Tuning an antibody Fv against a yeast HPt domain

The target is an HPt domain-containing protein from Candida/Metschnikowiaceae, or possibly one domain of it: MSQEQKEKLEKSGLVEWSVFSELVAMDEDEEEFSKGLCQTFVNQFKETAQEIDDNLKSKNLEKLSSLGHYLKGSAAALGLKSISTQCERIQNYGHRVNFDNFKPEKDVDEETDEFWITLIQDAVNKAKSGFEESKAALDEYFEDEL

The starting binder is an antibody Fv: VH: QVQLVQSGAEVKKPGSSVKVSCKASGYSFTIFQMHWVRQAPGQGLEWIGYIALLNDDTEYNQKFKDKATITADESTNTAYMELSSLRSEDTAVYYCARTLLGVEYWGQGTLVTVSS VL: DIQMTQSPSTLSASVGDRVTITCSASSSSVLVHWYQQKPGKAPKLLIYTASNLASGVPARFSGSGSGTEFTLTISSLQPDDFATYYCHQEYIRDNTFGQGTKVEVK

Backbone model:
Amino acid sequence: MSQEQKEKLEKSGLVEWSVFSELVAMDEDEEEFSKGLCQTFVNQFKETAQEIDDNLKSKNLEKLSSLGHYLKGSAAALGLKSISTQCERIQNYGHRVNFDNFKPEKDVDEETDEFWITLIQDAVNKAKSGFEESKAALDEYFEDEL
Amino acid sequence: QVQLVQSGAEVKKPGSSVKVSCKASGYSFTIFQMHWVRQAPGQGLEWIGYIALLNDDTEYNQKFKDKATITADESTNTAYMELSSLRSEDTAVYYCARTLLGVEYWGQGTLVTVSS
Amino acid sequence: DIQMTQSPSTLSASVGDRVTITCSASSSSVLVHWYQQKPGKAPKLLIYTASNLASGVPARFSGSGSGTEFTLTISSLQPDDFATYYCHQEYIRDNTFGQGTKVEVK
Repeated sequence: MSQEQKEKLEKSGLVEWSVFSELVAMDEDEEEFSKGLCQTFVNQFKETAQEIDDNLKSKNLEKLSSLGHYLKGSAAALGLKSISTQCERIQNYGHRVNFDNFKPEKDVDEETDEFWITLIQDAVNKAKSGFEESKAALDEYFEDEL
Repeated sequence: QVQLVQSGAEVKKPGSSVKVSCKASGYSFTIFQMHWVRQAPGQGLEWIGYIALLNDDTEYNQKFKDKATITADESTNTAYMELSSLRSEDTAVYYCARTLLGVEYWGQGTLVTVSS
Repeated sequence: DIQMTQSPSTLSASVGDRVTITCSASSSSVLVHWYQQKPGKAPKLLIYTASNLASGVPARFSGSGSGTEFTLTISSLQPDDFATYYCHQEYIRDNTFGQGTKVEVK
């Protein structure tokens, strides 16, 4: 990738450069290593997001927590903080932990599973938005659709 | 090239403890999650736990919560797994593994034998 | 605790055969991964999250399933595929491997 493309991605704020640059450095030892990881994440996010949507419908908080935990680790390892932050919310809300004291617009009894589903839905929406922005920046960086 | 090199085989007495090391070489130690898995002779695989330094995450198999302690030293790129109160049933090959998004690296394994 | 039951425990097959290994979870809220292990070697990740092929794994390997039933399929067995296969479940801080399925020469 050109120096201009690296600087553009870094300045976007969409990736934590201290993390992502370490993956790019591994391209010296293994051809297209960083691109391969990003492609795998794009595929993982799409499939896992669908599974998250299904479990939101069935209100399976335990599965939602596991899926959030899984995506959080993957997103963080690529430096995709806008996604990993929302996946952390999914993980904690699925365990019925309001660690960030988020208040939904809808007034829902905190003693119900509907409360936690409402909070998870907000985090999922934001994770999907972060994903679209991040993918667009990475598509431009790699000059290819991931 | 990424490699995971584990400490050598250990012979221990019941009631003692053991600390197995796993030294990573290659790029970033902190980005990949480090897992520990054991395999008793002729038996299947058992997951012990993992450490992920990047997001301050450590998880243990419930069976091992009071038995295993997983730590890491970023300055030496080394992960550790300590087992306490060893019993003969803890005789196994212990593996470290780094994994991320379908990319994985395994150590060569460390045989820990617990016998009188 | 989650139990993972693999079937069969041993499978005799020839090169070119379609091989199917199943794994049943005692809970429907699991993430399932599949591993290959050859004698004297560390396990190798084949499939993560039921159906995602790991980096460098040949396309003849596939995974499917949801809920409590999961399947690993080898579409056309190759000589390199004689090994033991493990399913692995991930569920709320509880990770468990199945007992293993040994795929051996018929």

Binder residues are marked HC or LC for the heavy or light chain, and unmarked residues belong to the target. Numbering is sequential along each chain. All structures, and all verdicts on whether a change helps, harms or maintains binding, are computed rather than measured.

The site is helical. At the start, HC Leu100, HC Leu101 and HC Val103 in CDR-H3 cover a hydrophobic patch that includes Phe33, Leu37, Phe41 and Leu78. CDR-H1 lies against Glu22, Met26 and Asp29, CDR-H2 reaches His69, and LC Leu31 rests on Tyr70.

Step 1, HC Ser28Thr + HC Leu101Ala, is predicted to be damaging. The threonine keeps serine's hydrogen bond to Glu22. The leucine, however, nestles among Leu37, Thr40, Phe41, Ser74 and Leu78, whereas alanine only grazes Leu37, and the binder shifts. Emptying this pocket is the likelier cause.

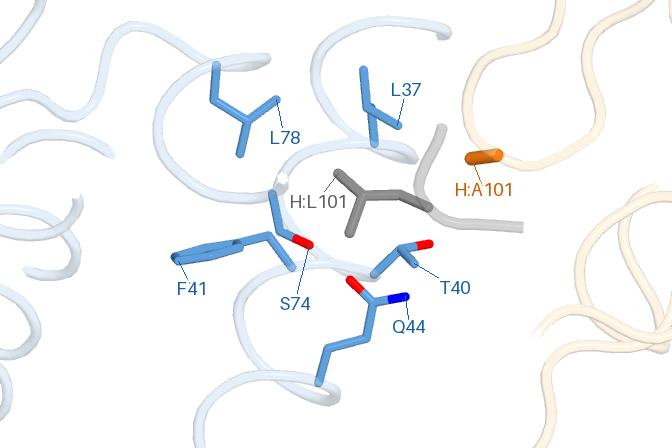
HC Leu101Ala with Leu37, Thr40, Phe41, Gln44, Ser74 and Leu78, showing the old side chain in gray, the new in orange and target residues in blue. Throughout, dashed lines are the polar contacts of just the one model drawn; only those that persist from model to model count as bonds in the text.

Step 2, again from the starting design, is HC Ser28Gln + HC Val103Thr, and is predicted to be severely damaging. It replaces the serine bonded to Glu22 and puts a hydroxyl where valine meets Phe33 and Leu37. Polarity may suit that greasy surface poorly, but no reliable model of the complex emerges to show what happens.

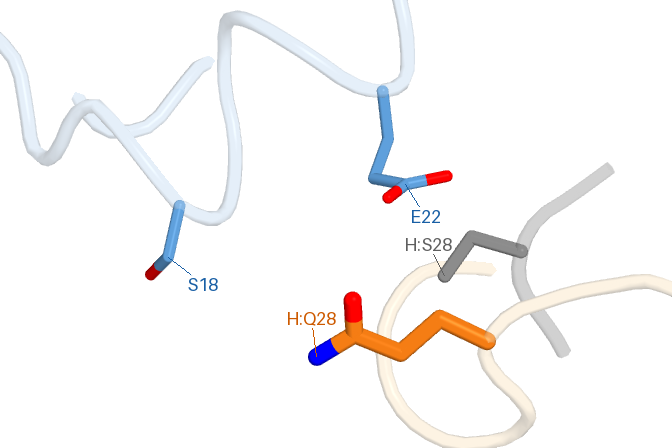
HC Ser28Gln with the target's Ser18 and Glu22.

HC Gln33Leu + HC Asp57Leu, step 3, is also predicted to be highly damaging. The glutamine has no consistent partner, while the aspartate makes a hydrogen bond to His69 that a leucine side chain cannot. That loss is only a plausible explanation, since the variant cannot be placed with confidence.

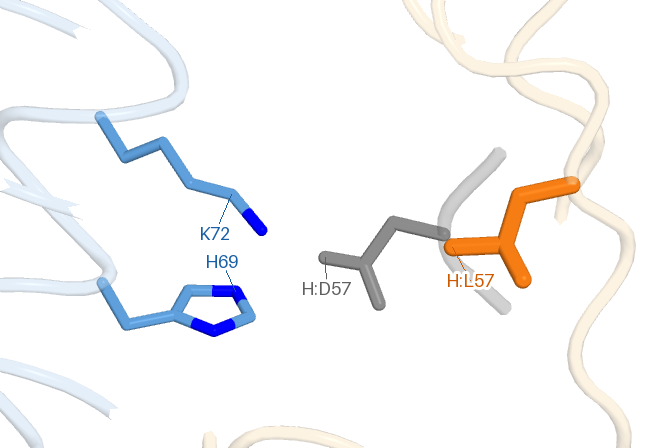
HC Asp57Leu with the target's His69 and Lys72.

Step 4 brings LC Val30Ser + LC Ile92Glu, which is predicted to be advantageous. In CDR-L1, a valine with no regular contact becomes a serine that hydrogen-bonds to Glu51, with backbone bonding as well. In CDR-L3, an isoleucine that merely brushes Ser66 becomes a glutamate bonded to Ser65, His69, Gln91 and His95. LC Ser28 and LC Tyr91 also engage Lys63 and Ser66, respectively. Both substitutions seem to match polar side chains to a polar surface, and the pair becomes the best design so far.

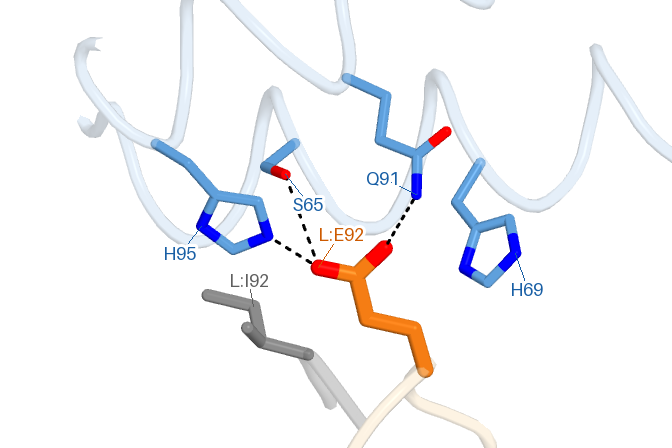
LC Ile92Glu with Ser65, His69, Gln91 and His95, the old binder overlaid on the new pose.

In step 5, HC Leu101Phe + LC Asn52Ser is predicted to be severely damaging. Phenylalanine keeps most of leucine's pocket partners but trades Leu37 for Gln44, and the serine gives up a faint contact with Glu47. Together with step 1, this suggests that the pocket prefers leucine's size and branching, although neither step changes that position alone.

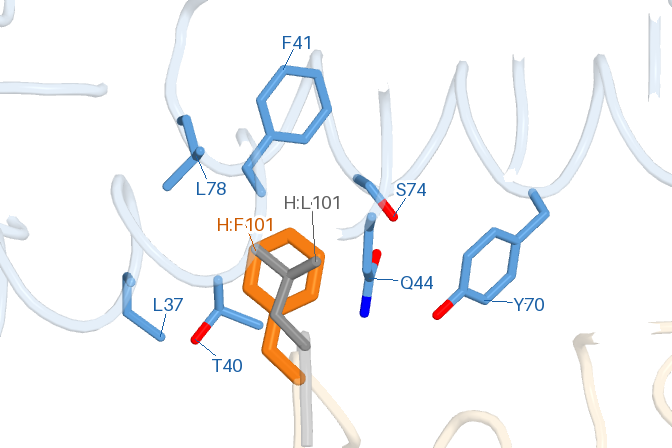
HC Leu101Phe among Leu37, Thr40, Phe41, Gln44, Tyr70, Ser74 and Leu78.

Step 6, HC Val103Ala + LC Thr49Pro, is predicted to be advantageous. By now the valine only skims Leu37, and the smaller alanine settles against Phe33. In CDR-L2, threonine's glancing contacts give way to a backbone hydrogen bond between the proline and Gln44. HC Phe32 also regains Phe33, so the loops may be seating better. Both substitutions are carried forward.

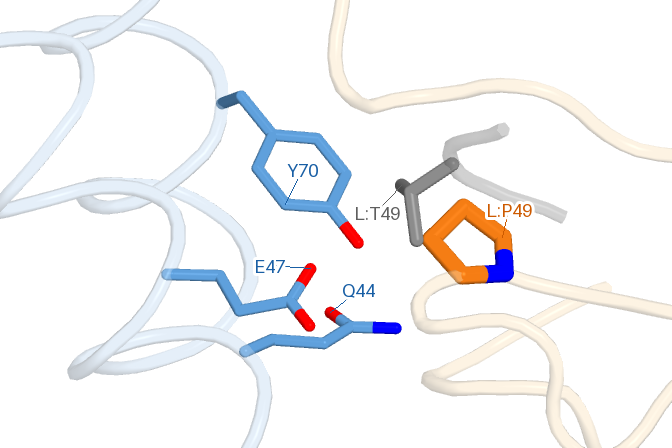
LC Thr49Pro with the target's Gln44, Glu47 and Tyr70.

HC Gly102Asp + LC Leu31Ile is predicted to be damaging in step 7. The aspartate adds a hydrogen bond to Thr40 where glycine has no stable contact, and isoleucine stays on Tyr70. Yet the binder moves, and CDR-H1 exchanges contacts with Val19, Met26 and Ala77 for others with Leu23 and Glu28. The rearrangement may outweigh the local gain.

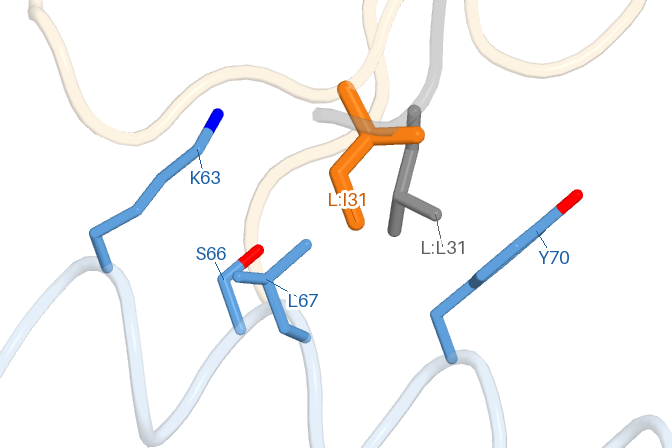
LC Leu31Ile with Lys63, Ser66, Leu67 and Tyr70, the old binder overlaid on the new pose.

Step 8 tries HC Gly102Asp + LC Pro49Thr, and this too is predicted to be damaging. The aspartate again bonds to Thr40. The restored threonine touches Gln44 and bonds to Glu47, but proline's backbone bond is gone, HC Phe32 leaves Phe33, and HC Ile31 leaves Val19 and Ala77. New hydrogen bonds apparently do not guarantee a better fit, and the step 6 design stands.

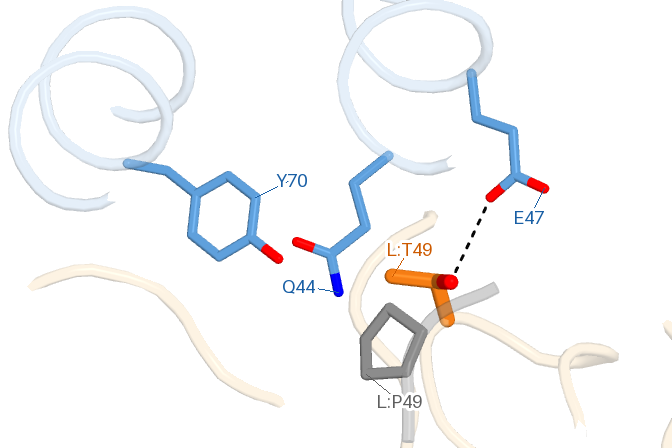
LC Pro49Thr with the target's Gln44, Glu47 and Tyr70.

For step 9, HC Tyr50Asp + LC Ser30Met is predicted to be strongly damaging. The tyrosine hydrogen-bonds to His69 at this stage, a contact the shorter aspartate lacks. Methionine lies against Glu51 and Leu67 without reproducing serine's bonds to Glu51. Each substitution removes polar bonding, so either could be responsible.

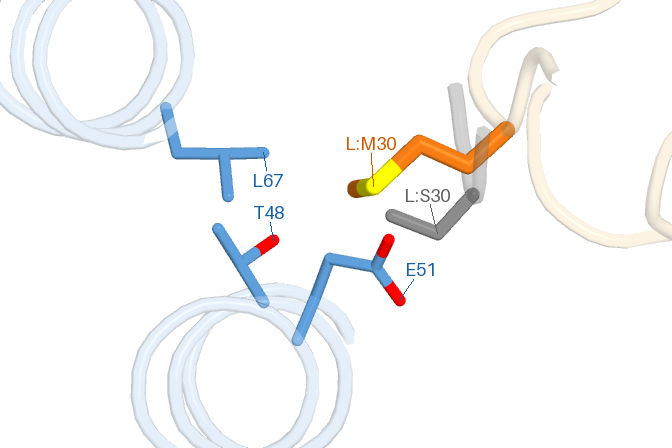
LC Ser30Met with the target's Thr48, Glu51 and Leu67.

Step 10, HC Leu54Asn + LC Glu92Gln, is predicted to be severely damaging. Leucine covers Val19, Ala76 and Ala77, a nonpolar patch that asparagine hardly engages. The neutral glutamine abandons Ser66 and His69 for Glu51 and Tyr70, the pose changes, and HC Leu101 loses Phe41. The hydrophobic cover, the carboxylate at His69, or both may hold the binder in register.

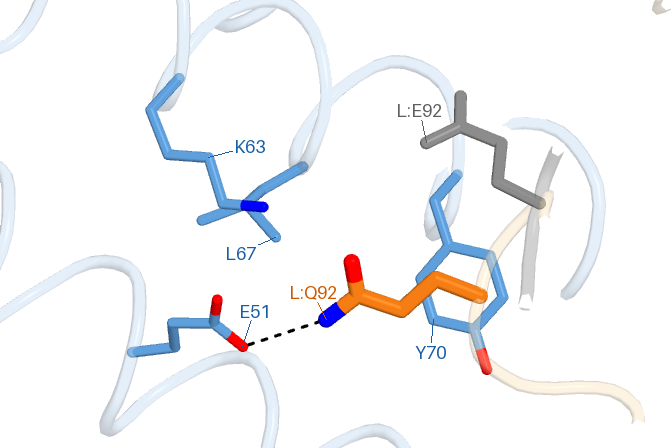
LC Glu92Gln with Glu51, Lys63, Leu67 and Tyr70, the old binder overlaid on the new pose.

In step 11, HC Ala52Phe + HC Gly102Asp is predicted to be advantageous. Neither old residue has a steady partner. Now phenylalanine lies over Gly73, where the lack of a side chain leaves room for a ring, and aspartate bonds to Thr40, though CDR-H1 loosens its hold on Glu22. Because the same aspartate appears in steps 7 and 8, its value seems to depend on its companion, or the phenylalanine supplies the gain. This is the new best design so far.

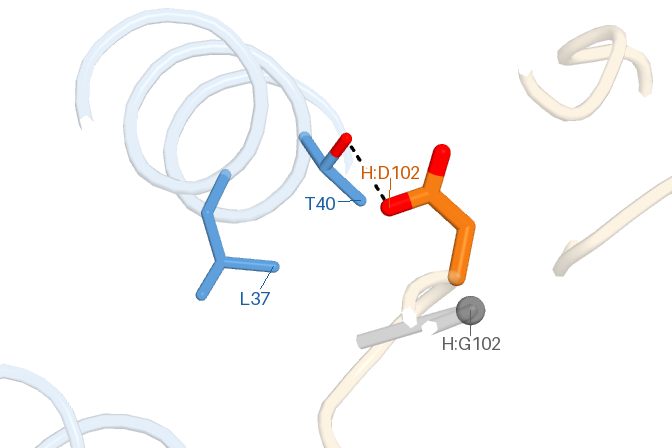
HC Gly102Asp with the target's Leu37 and Thr40.

HC Ile31Ser + HC Asp57Ser, step 12, is predicted to be damaging. Isoleucine's packing against Leu23 dwindles to a light touch, and aspartate's bond to His69 disappears. Serine is probably too small for these roles, and backbone bonds gained in CDR-L2 do not make up the difference.

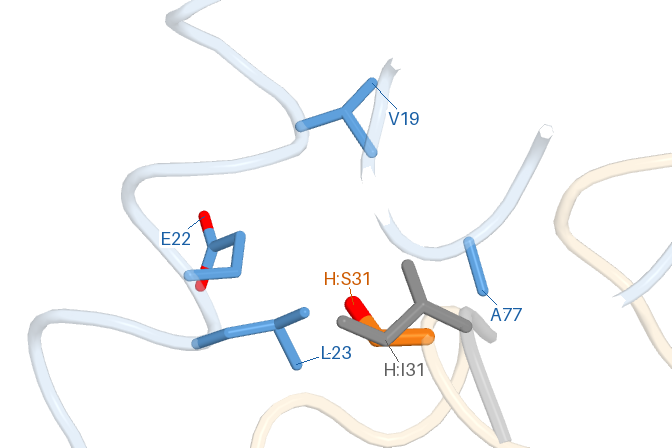
HC Ile31Ser with Val19, Glu22, Leu23 and Ala77.

Step 13 makes HC Asp102Glu + LC Tyr48Arg and is predicted to be damaging. Both old residues press on Thr40, the tyrosine from the framework. Glutamate keeps the charge but loses the hydrogen bond, perhaps because it is too long, and arginine finds no lasting partner.

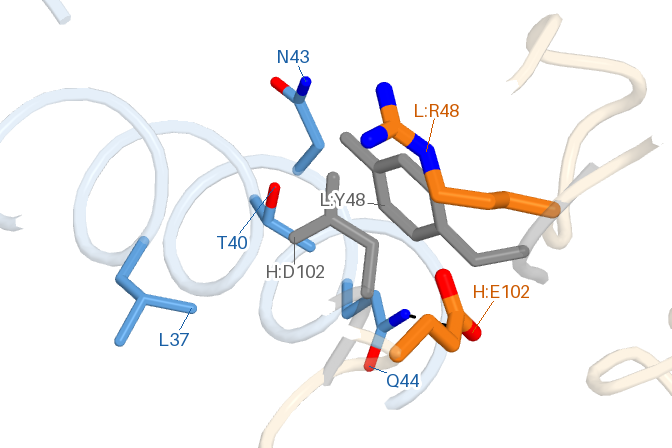
HC Asp102Glu + LC Tyr48Arg with Leu37, Thr40, Asn43 and Gln44.

In step 14, HC Asn55Leu + LC Leu31Ile is predicted to be tolerated, with essentially no change. The new leucine firms up asparagine's weak contacts with Lys72 and Ala76, to no evident benefit. Isoleucine preserves the packing on Leu67 and Tyr70, so despite step 7 it can be accommodated. The step 11 design is retained.

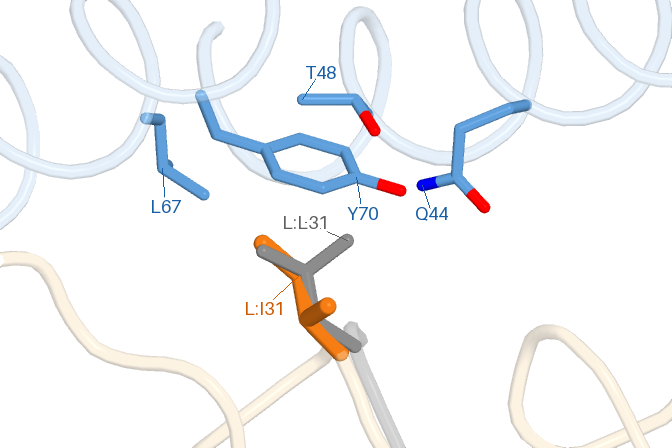
LC Leu31Ile with Gln44, Thr48, Leu67 and Tyr70.

Step 15, HC Ala103Pro + LC Tyr48Ala, is predicted to be highly damaging. Proline scarcely reaches Phe33, and trimming the tyrosine removes its contact with Thr40. HC Leu100 also slips from Leu37 and Ala77 to Ser74. Proline's constrained backbone may distort CDR-H3, though the missing ring could matter as much.

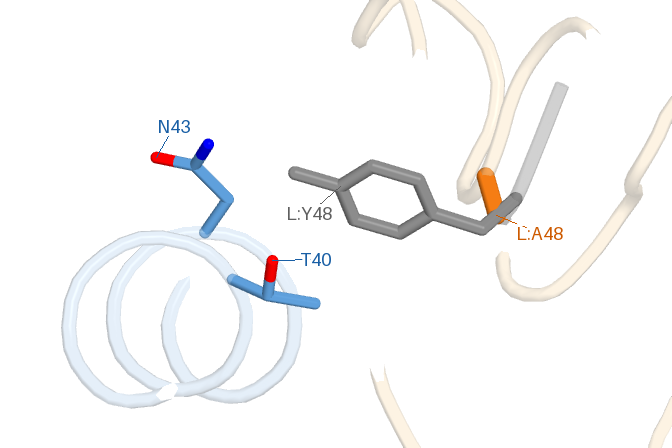
LC Tyr48Ala with the target's Thr40 and Asn43.

The best design overall comes from step 11 and is predicted to be far better than the start, with a confidently modelled interface. It carries HC Ala52Phe + HC Gly102Asp + HC Val103Ala + LC Val30Ser + LC Thr49Pro + LC Ile92Glu.

Its sequence is: VH: QVQLVQSGAEVKKPGSSVKVSCKASGYSFTIFQMHWVRQAPGQGLEWIGYIFLLNDDTEYNQKFKDKATITADESTNTAYMELSSLRSEDTAVYYCARTLLDAEYWGQGTLVTVSS VL: DIQMTQSPSTLSASVGDRVTITCSASSSSSLVHWYQQKPGKAPKLLIYPASNLASGVPARFSGSGSGTEFTLTISSLQPDDFATYYCHQEYERDNTFGQGTKVEVK

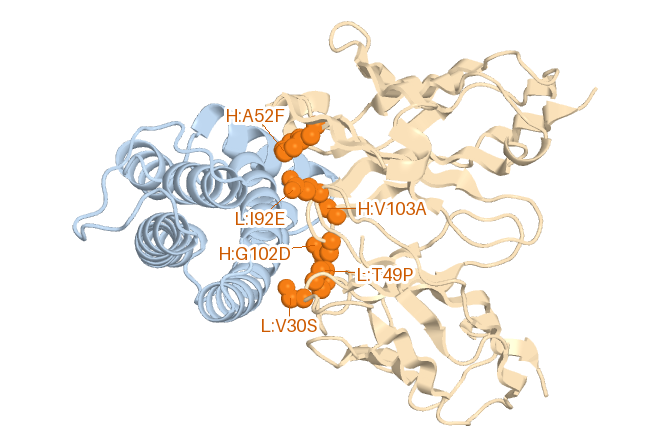
The final complex, with the target in pale blue, the binder in pale orange and side chains that differ from the start as orange spheres.

What does this target want? Since substitutions come in pairs, single-position preferences are inferences. The predictions favor a fitted hydrophobic core: HC Leu101 in the pocket by Leu37 and Phe41, a small HC Ala103 on Phe33, HC Ile31 on Leu23, HC Leu54 on Ala76 and HC Phe52 over Gly73. Around it they favor specific polar partners: LC Ser30 for Glu51, and the carboxylates of LC Glu92 and HC Asp57 for His69. LC Pro49 suits Gln44, while Thr40 takes LC Tyr48 and, in the company of HC Phe52, HC Asp102.

The predictions argue against alanine or phenylalanine at HC 101, threonine or proline at HC 103, small polar residues in place of the hydrophobic contacts, and stripping away the partners of Thr40, Glu51 or His69.